# Recognition of an ATP-cone protein by a minibinder

The target was an ATP-cone domain-containing protein from Culicoidibacter larvae, possibly a single domain of it.

Target sequence: MSLTVYYHEVIKRDGLRERFDVIKIVNAIQKAAWATGTELDYEVVQQKITAPIERAVTERAMQVEEIQDMVEVALMQEYPKVAKAYILYRDTRNRERAKREAAREQNR

Starting minibinder, 88 residues: SSDLDASFDAEDADGMIEFLRRRVRRAKAEGMSPRRKENLIWSANNILALLDYIKENPEDEDDENDMTDEEIEEFRERVEELLEILEN

This is the structural model for those sequences.
């Protein structure tokens, strides 16, 4: 038996690494699509969004921000309303993260 | 949890499953092309995968409104009923 060690890794904002899991990207897109009432086509999502990202992560570990930027660019091209919802969710998460970091610095 | 996914609570699950249910009903009424069926099945399976992930990782969510195992199973059953409709 041959074990191929192709770890598709994502570098989180704290510098820690985690295994890339495309389902997390798909679920974030689906939530944005639901919020806008958009019916997604699986071939469009696969061909224009997830496959290019999957290919990129096989070449090197990628930062979370790079992956999210790729999703946003692809969504703006294929599903602009979904892109807006996705960006708003990303912004909300970033603001929550910034609040937690600010609280930690105040407690130093 | 992960920087890549959006938060996902019971309200989100209910809304996404209800949206899927309305899409399935519409597809049955208007005609179920192979492509339309594949898209609906794909959407259903993604929801099931997310519910399974949440059940297996109960402390990964920052959201204080985490789903209970019973809620996850009820949501799961709703999606599986839609899959049965799609596969018949």
């Amino acid at each position: 038996m041959s074990l191929t060690v192709y770890y598709h890794e994502v570098i989180k904002r704290d510098g820690l690494r985690e295994r890339f899991d495309v389902i997390k990207i798909v679920n974030a897109i689906q939530k944005a699509a639901w919020a806008t009432g958009t019916e997604l086509d699986y071939e469009v999502v696969q061909q224009k969004i997830t496959a290019p990202i999957e290919r990129a992560v096989t070449e090197r570990a990628m930062q979370v921000e790079e992956i999210q930027d790729m999703v946003e660019v692809a969504l703006m091209q294929e599903y602009p309303k979904v892109a807006k919802a996705y960006i708003l969710y990303r912004d909300t998460r970033n603001r929550e993260r910034a609040k937690r970091e600010a609280a930690r610095e105040q407690n130093r | 949890s992960s920087d890549l996914d959006a938060s996902f609570d019971a309200e989100d699950a209910d809304g996404m499953i209800e949206f899927l249910r309305r899409r399935v009903r519409r597809a049955k009424a208007e005609g179920m092309s192979p492509r339309r069926k594949e898209n609906l099945i794909w959407s259903a399976n993604n929801i099931l995968a997310l519910l399974d992930y949440i059940k297996e990782n109960p402390e990964d969510e920052d959201d204080e409104n985490d789903m209970t195992d019973e809620e996850i199973e009820e949501f799961r059953e709703r999606v599986e009923e839609l899959l049965e409709i799609l596969e018949n």

The target's site was largely helical. Its Val10, Val64 and Ile67 formed a nonpolar patch near the basic Arg13, while Lys31 and Trp34 led toward an acidic stretch containing Glu39, Asp41 and Glu43. The binder met these regions with an N-terminal loop and two helices. All structures and binding outcomes here were computed, not measured.

## 1. Asp12Met, Phe19Ala and Ile41Val

In the binder's first helix, Asp12 formed a salt bridge with target Lys31, and Phe19 rested against target Trp34, Gly37 and Thr38. Binder Ile41 had no persistent contact. Once these edits were introduced, the predicted interaction weakened greatly.

Met12 reached target Trp34, but the salt bridge vanished and Ala19 made no lasting contact. Losing both a charge pair and an aromatic surface probably explained the decline.

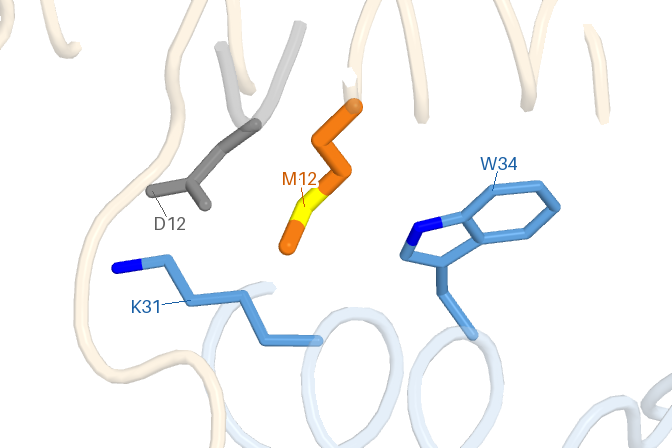
Asp12Met near target Lys31 and Trp34, with the old side chain gray, the new one orange and target residues blue. These views use one predicted model apiece and draw its polar contacts as dashes; the text follows the consensus of the predictions, so the two can differ.

## 2. Asp3Glu and Asp12Glu

Binder Asp3, in the N-terminal loop, paired with target Arg13 and Arg97, and binder Asp12 with target Lys31. This candidate was predicted to perform on par with the starting design, which was retained.

Both glutamates preserved those salt bridges, suggesting room for longer acids, although Glu3 approached the like-charged target Glu65.

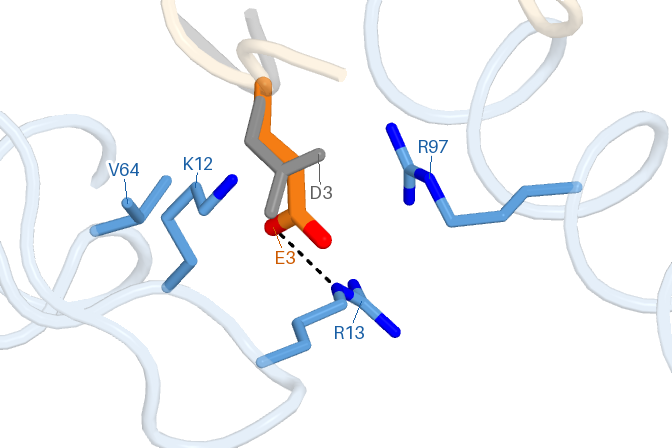
Asp3Glu with target Lys12, Arg13, Val64 and Arg97.

## 3. Glu11Val, Arg35Lys and Leu50Gln

Binder Glu11 grazed target Trp34. In the binder's second helix, Arg35 paired with target Asp41 and Glu43, and Leu50 touched target Asn27. The variant showed better predicted binding and became the best design so far.

Lys35 kept both salt bridges and added contact with target Tyr42, while Val11 and Gln50 kept their predecessors' partners. An amide may have suited the polar target Asn27 better than leucine did, but no edit was tested alone.

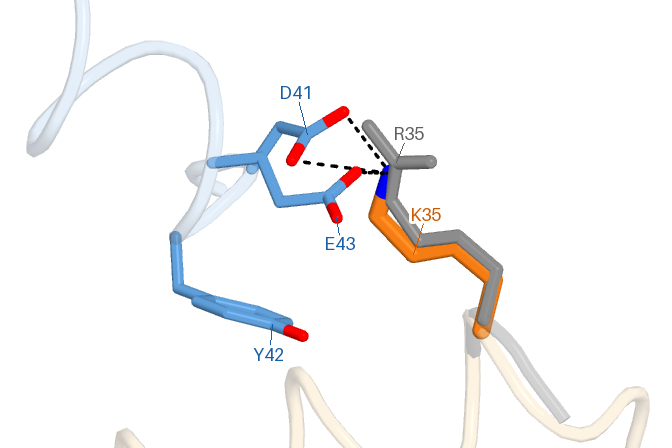
Arg35Lys with target Asp41, Tyr42 and Glu43.

## 4. Asp5Leu and Ala6Arg

Binder Asp5 touched target Lys24 and hydrogen-bonded through its backbone to target Arg93. Binder Ala6 lay against target Ala28, Lys31 and Tyr89. Carrying both edits, the modelled complex appeared as stable as that of the best design so far, and neither was kept.

Arg6 hydrogen-bonded to the target backbone at Ala28 and Tyr86, while Leu5 lost the bond to target Arg93. Gains and losses may have cancelled.

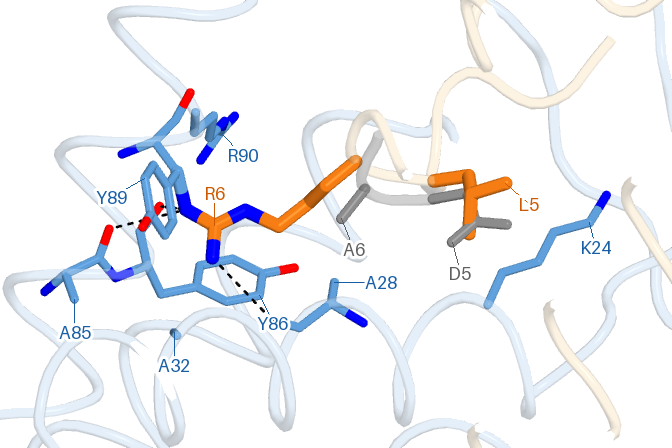
Ala6Arg and Asp5Leu near target Lys24, Ala28, Tyr86 and Tyr89.

## 5. Asp5Phe and Asp62Thr

Binder Asp5 contacted target Lys24 and Arg93, whereas Asp62, in another binder loop, only brushed target Arg104. With these edits, the predicted interaction persisted essentially unaltered, and the candidate was set aside.

Phe5 settled against target Ile25, Ile67 and Gln68, and Thr62 had no regular partner. The new nonpolar packing perhaps only repaid the contacts given up.

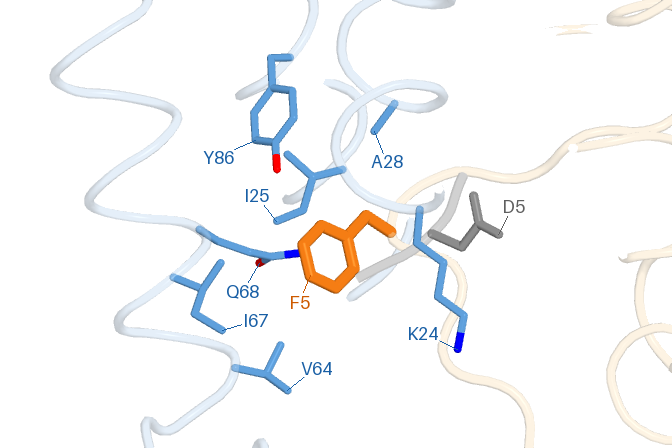
Asp5Phe near target Lys24, Ile25, Ile67 and Gln68.

## 6. Ser7Val and Phe19Trp

Binder Ser7 hydrogen-bonded to target Lys31 and Tyr89 through both backbone and side chain, and binder Phe19 covered target Trp34, Gly37 and Thr38. The variant was predicted to perform far worse than the best design so far.

The binder shifted, Val7 lost those bonds, and Trp19 retained only target Trp34. Valine lacks a hydroxyl, and the larger ring may have fitted poorly against the target loop.

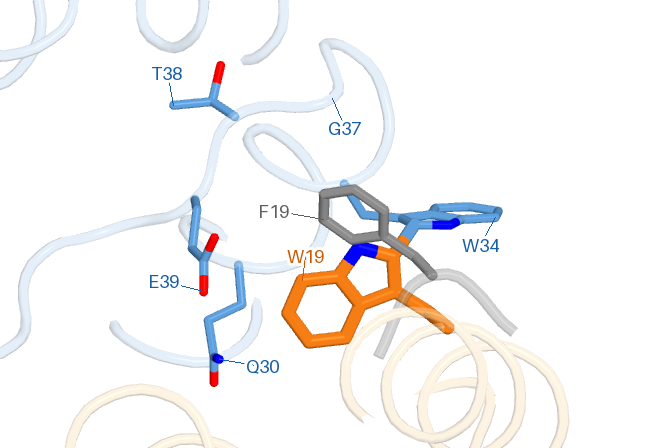
Phe19Trp near target Trp34, Gly37 and Thr38.

## 7. Phe19Leu, Trp42Thr and Gln50Tyr

Binder Trp42 spanned target Val26, Gln30, Leu40, Tyr42 and Val45. Binder Phe19 covered target Trp34 and the following loop, and binder Gln50 met target Asn27. This candidate showed much poorer predicted binding.

The binder sat differently, with Thr42 touching only target Tyr42 and Leu19 only target Trp34. Tyr50 added target Ile23, probably too little to replace two broad aromatic surfaces.

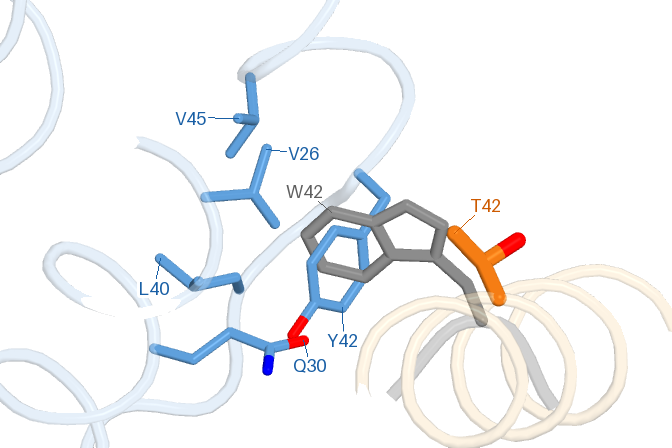
Trp42Thr among target Val26, Gln30, Leu40, Tyr42 and Val45.

## 8. Asp3Glu and Met16Gln

Binder Asp3 paired with target Arg13 and Arg97, while binder Met16 lay against target Gln30, Lys31 and Trp34. Carrying these edits, the modelled complex appeared more stable, and this candidate became the best design so far.

Glu3 kept the salt bridge to target Arg13 and rested against target Lys12, Val64 and Arg97. Gln16 touched only target Trp34. New hydrogen bonds from binder Asp5 and Asn46 to target Asn27 and Gln30, respectively, may have helped. Neither edit could be credited alone, and Asp3Glu had brought no gain alongside Asp12Glu.

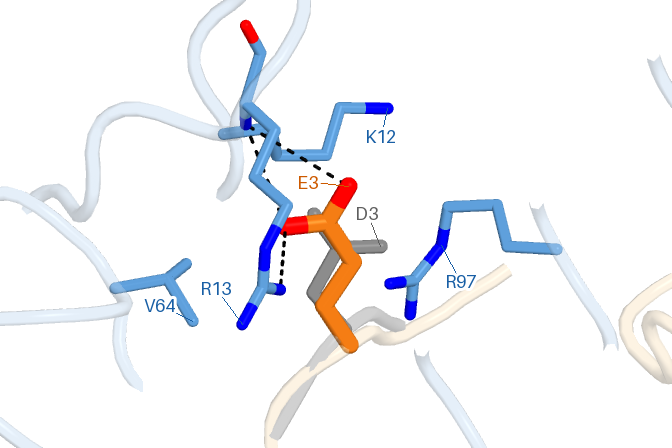
Asp3Glu beside target Lys12, Arg13, Val64 and Arg97.

## 9. Glu38Gln and Asp62Glu

Binder Glu38 hydrogen-bonded to target Tyr42, and binder Asp62 had no lasting contact. After these edits, the predicted interaction remained about the same, and neither was adopted.

Gln38 still leaned on target Tyr42 without the hydrogen bond, suggesting that the bond mattered little. Glu62 stayed unengaged.

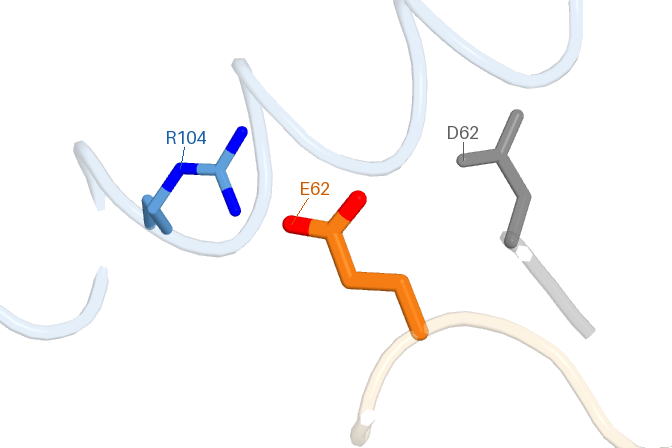
Asp62Glu and target Arg104, with the old binder superimposed on the new pose.

## 10. Asn39Val and Gln50Glu

Binder Asn39 touched target Asp41 and hydrogen-bonded to the backbone of target Tyr42, while binder Gln50 met target Asn27. The variant was predicted to perform far worse than the best design so far.

The binder could not be placed reliably, so its contacts offered no explanation. Valine's inability to make the side-chain hydrogen bond was one possible cause.

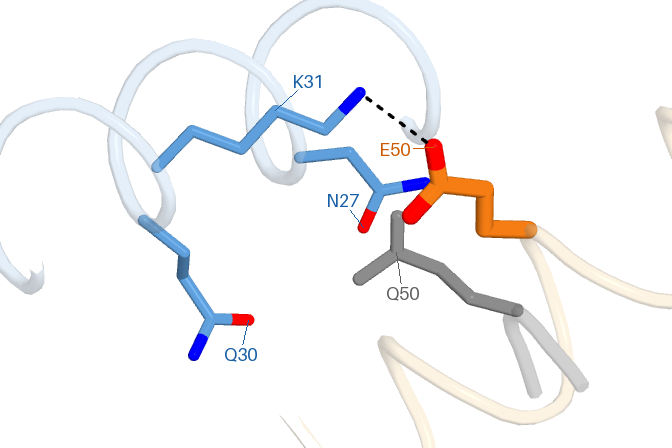
Gln50Glu with target Asn27, Gln30 and Lys31.

## 11. Leu4Ile and Lys35Glu

Binder Leu4 nestled against target Val10, Val64 and Ile67, and binder Lys35 paired with target Asp41 and Glu43. This candidate showed poorer predicted binding.

Ile4 contacted target Lys24, Ile25 and Ile67, partly leaving the patch. Glu35 lost both salt bridges and sat near target Asp41. Charge repulsion and altered packing plausibly both contributed.

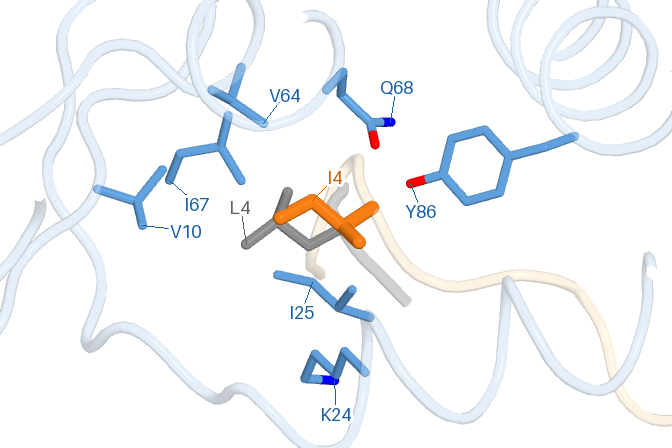
Leu4Ile near target Val10, Lys24, Ile25, Val64 and Ile67.

## 12. Leu4Ala, Asp62Phe and Asp63Asn

Binder Leu4 occupied the target's nonpolar patch, while neither loop aspartate had a consistent partner. With these edits, the modelled complex appeared less stable than that of the best design so far.

Ala4 touched only target Lys24, and Phe62 and Asn63 remained unengaged. Alanine was probably too short for the patch, although its effect was not isolated.

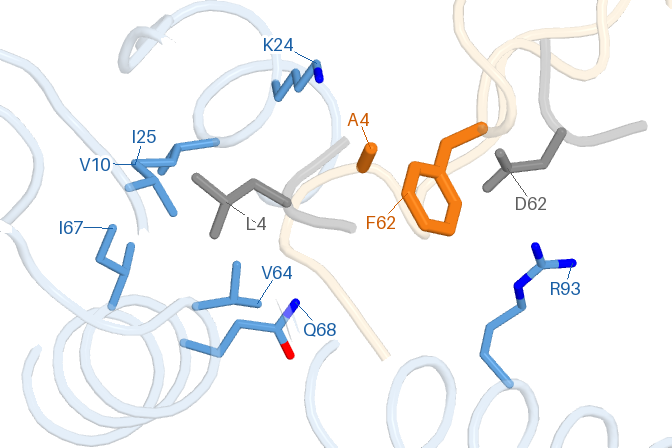
Leu4Ala and Asp62Phe, with target Val10, Lys24, Val64 and Ile67.

## 13. Ser1Arg, Glu3Gln and Asn39Asp

Binder Ser1 skimmed target Lys12 and Glu18, binder Glu3 paired with target Arg13, and binder Asn39 contacted target Asp41 and Tyr42. Once these edits were made, the predicted interaction weakened.

Neither Arg1 nor Gln3 held a contact. Asp39 kept its bond to the target backbone but placed a negative charge beside target Asp41. Poorer charge matching in both regions was the likely cause.

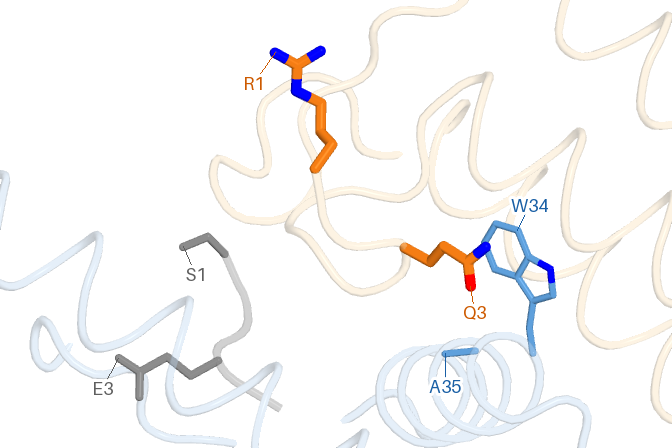
Glu3Gln and Ser1Arg with target Trp34 and Ala35, the old binder superimposed on the new pose.

## 14. Arg36Gly and Gln50Arg

Binder Arg36 had no regular partner, and binder Gln50 touched target Asn27. This candidate was predicted to fare much worse than the best design so far.

The binder shifted, and its Asp5 lost hydrogen bonds to target Asn27 and Arg93. Arg50 still met target Asn27, and Gly36 grazed target Glu39. These local contacts explained little, though glycine may have loosened the second helix.

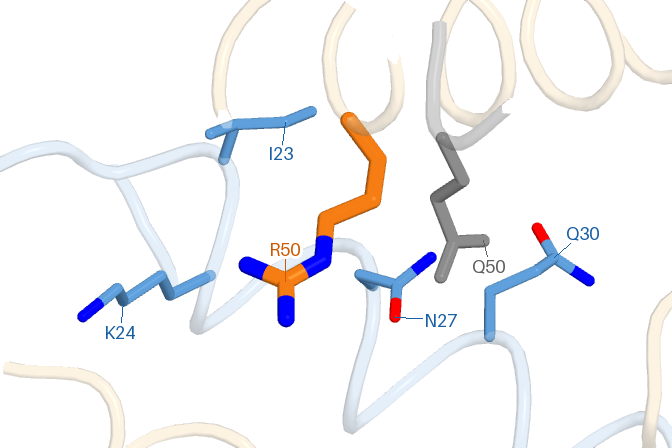
Gln50Arg with target Ile23, Lys24, Asn27 and Gln30.

## 15. Glu3Gln and Lys35Asn

Binder Glu3 paired with target Arg13, and binder Lys35 with target Asp41 and Glu43. The variant showed weaker predicted binding.

Gln3 retained target Val64 and Gln68, while Asn35 scarcely reached target Asp41. Neutral amides cannot form salt bridges, which probably accounted for the decline.

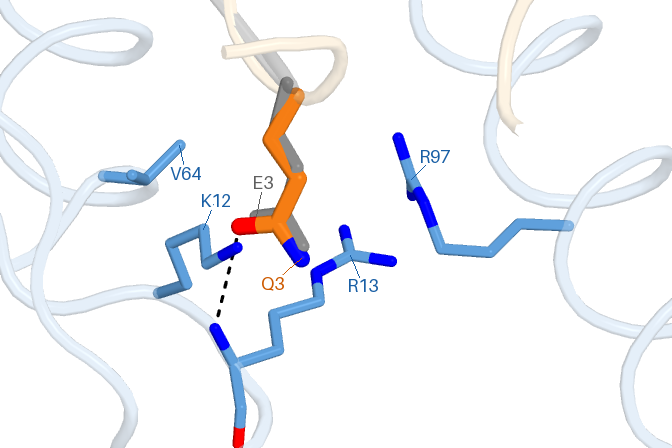
Glu3Gln with target Lys12, Arg13, Val64 and Arg97.

## 16. Leu4Phe, Gln16Ser and Gln50Ser

Binder Leu4 sat on the nonpolar patch, while binder Gln16 and Gln50 touched target Trp34 and Asn27, respectively. Carrying these edits, the modelled complex appeared far less stable than that of the best design so far.

Phe4 lost target Val10 and Val64, lying against target Lys24, Ile25, Ile67 and Gln68. Ser16 hardly reached target Trp34. Ser50 hydrogen-bonded to target Asn27, but binder Asp5 lost its contacts. The bulky ring may have disturbed the loop, though the serines could also have contributed.

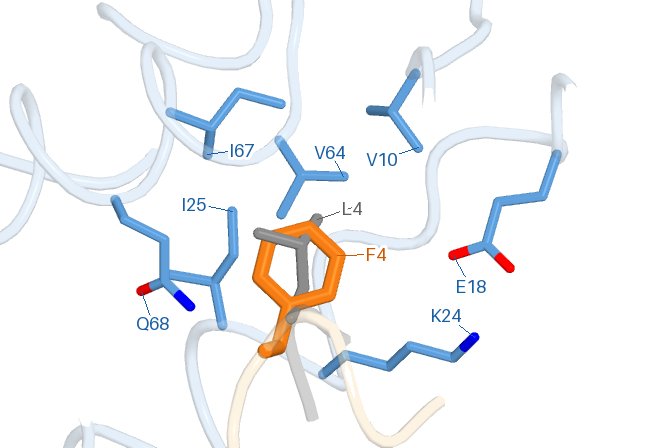
Leu4Phe near target Val10, Lys24, Ile25, Val64 and Ile67.

## The resulting design and the target's preferences

Candidate 8 was the best overall, with a confidently modelled interface and better predicted binding than the start. It carried Asp3Glu, Glu11Val, Met16Gln, Arg35Lys and Leu50Gln.

Final sequence: SSELDASFDAVDADGQIEFLRRRVRRAKAEGMSPKRKENLIWSANNILAQLDYIKENPEDEDDENDMTDEEIEEFRERVEELLEILEN

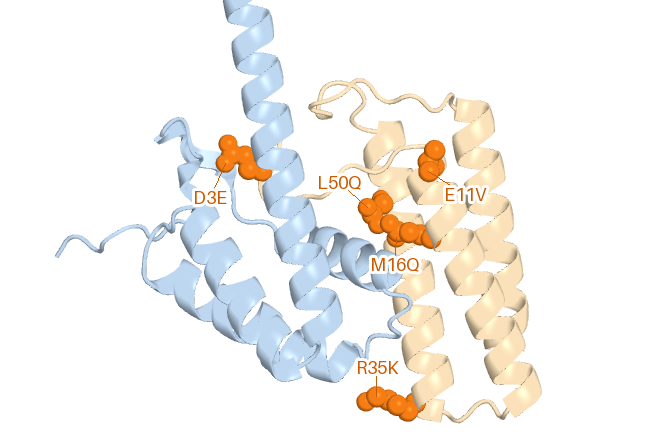
The final complex, with the target pale blue, the binder pale orange and side chains differing from the start as orange spheres.

Because edits came in groups, preferences at single positions remained inferences. In the binder's N-terminal loop, the predictions favored an acid at position 3 facing target Arg13, leucine at 4 on the nonpolar patch, and serine at 7 for hydrogen bonds to target Lys31 and Tyr89. In its first helix, they favored an acid at 12 for target Lys31, with glutamine at 16 and phenylalanine at 19 against target Trp34.

In the binder's second helix, they favored lysine at 35 facing target Asp41 and Glu43, asparagine at 39 for the target backbone, tryptophan at 42 for broad nonpolar packing, and glutamine at 50 beside target Asn27. Binder positions 5, 6 and 38 tolerated the edits tried. The predictions argued against reshaping binder Leu4, shrinking the aromatic residues at 19 and 42, neutralizing the charges at 3 and 35, or placing an acid beside target Asp41.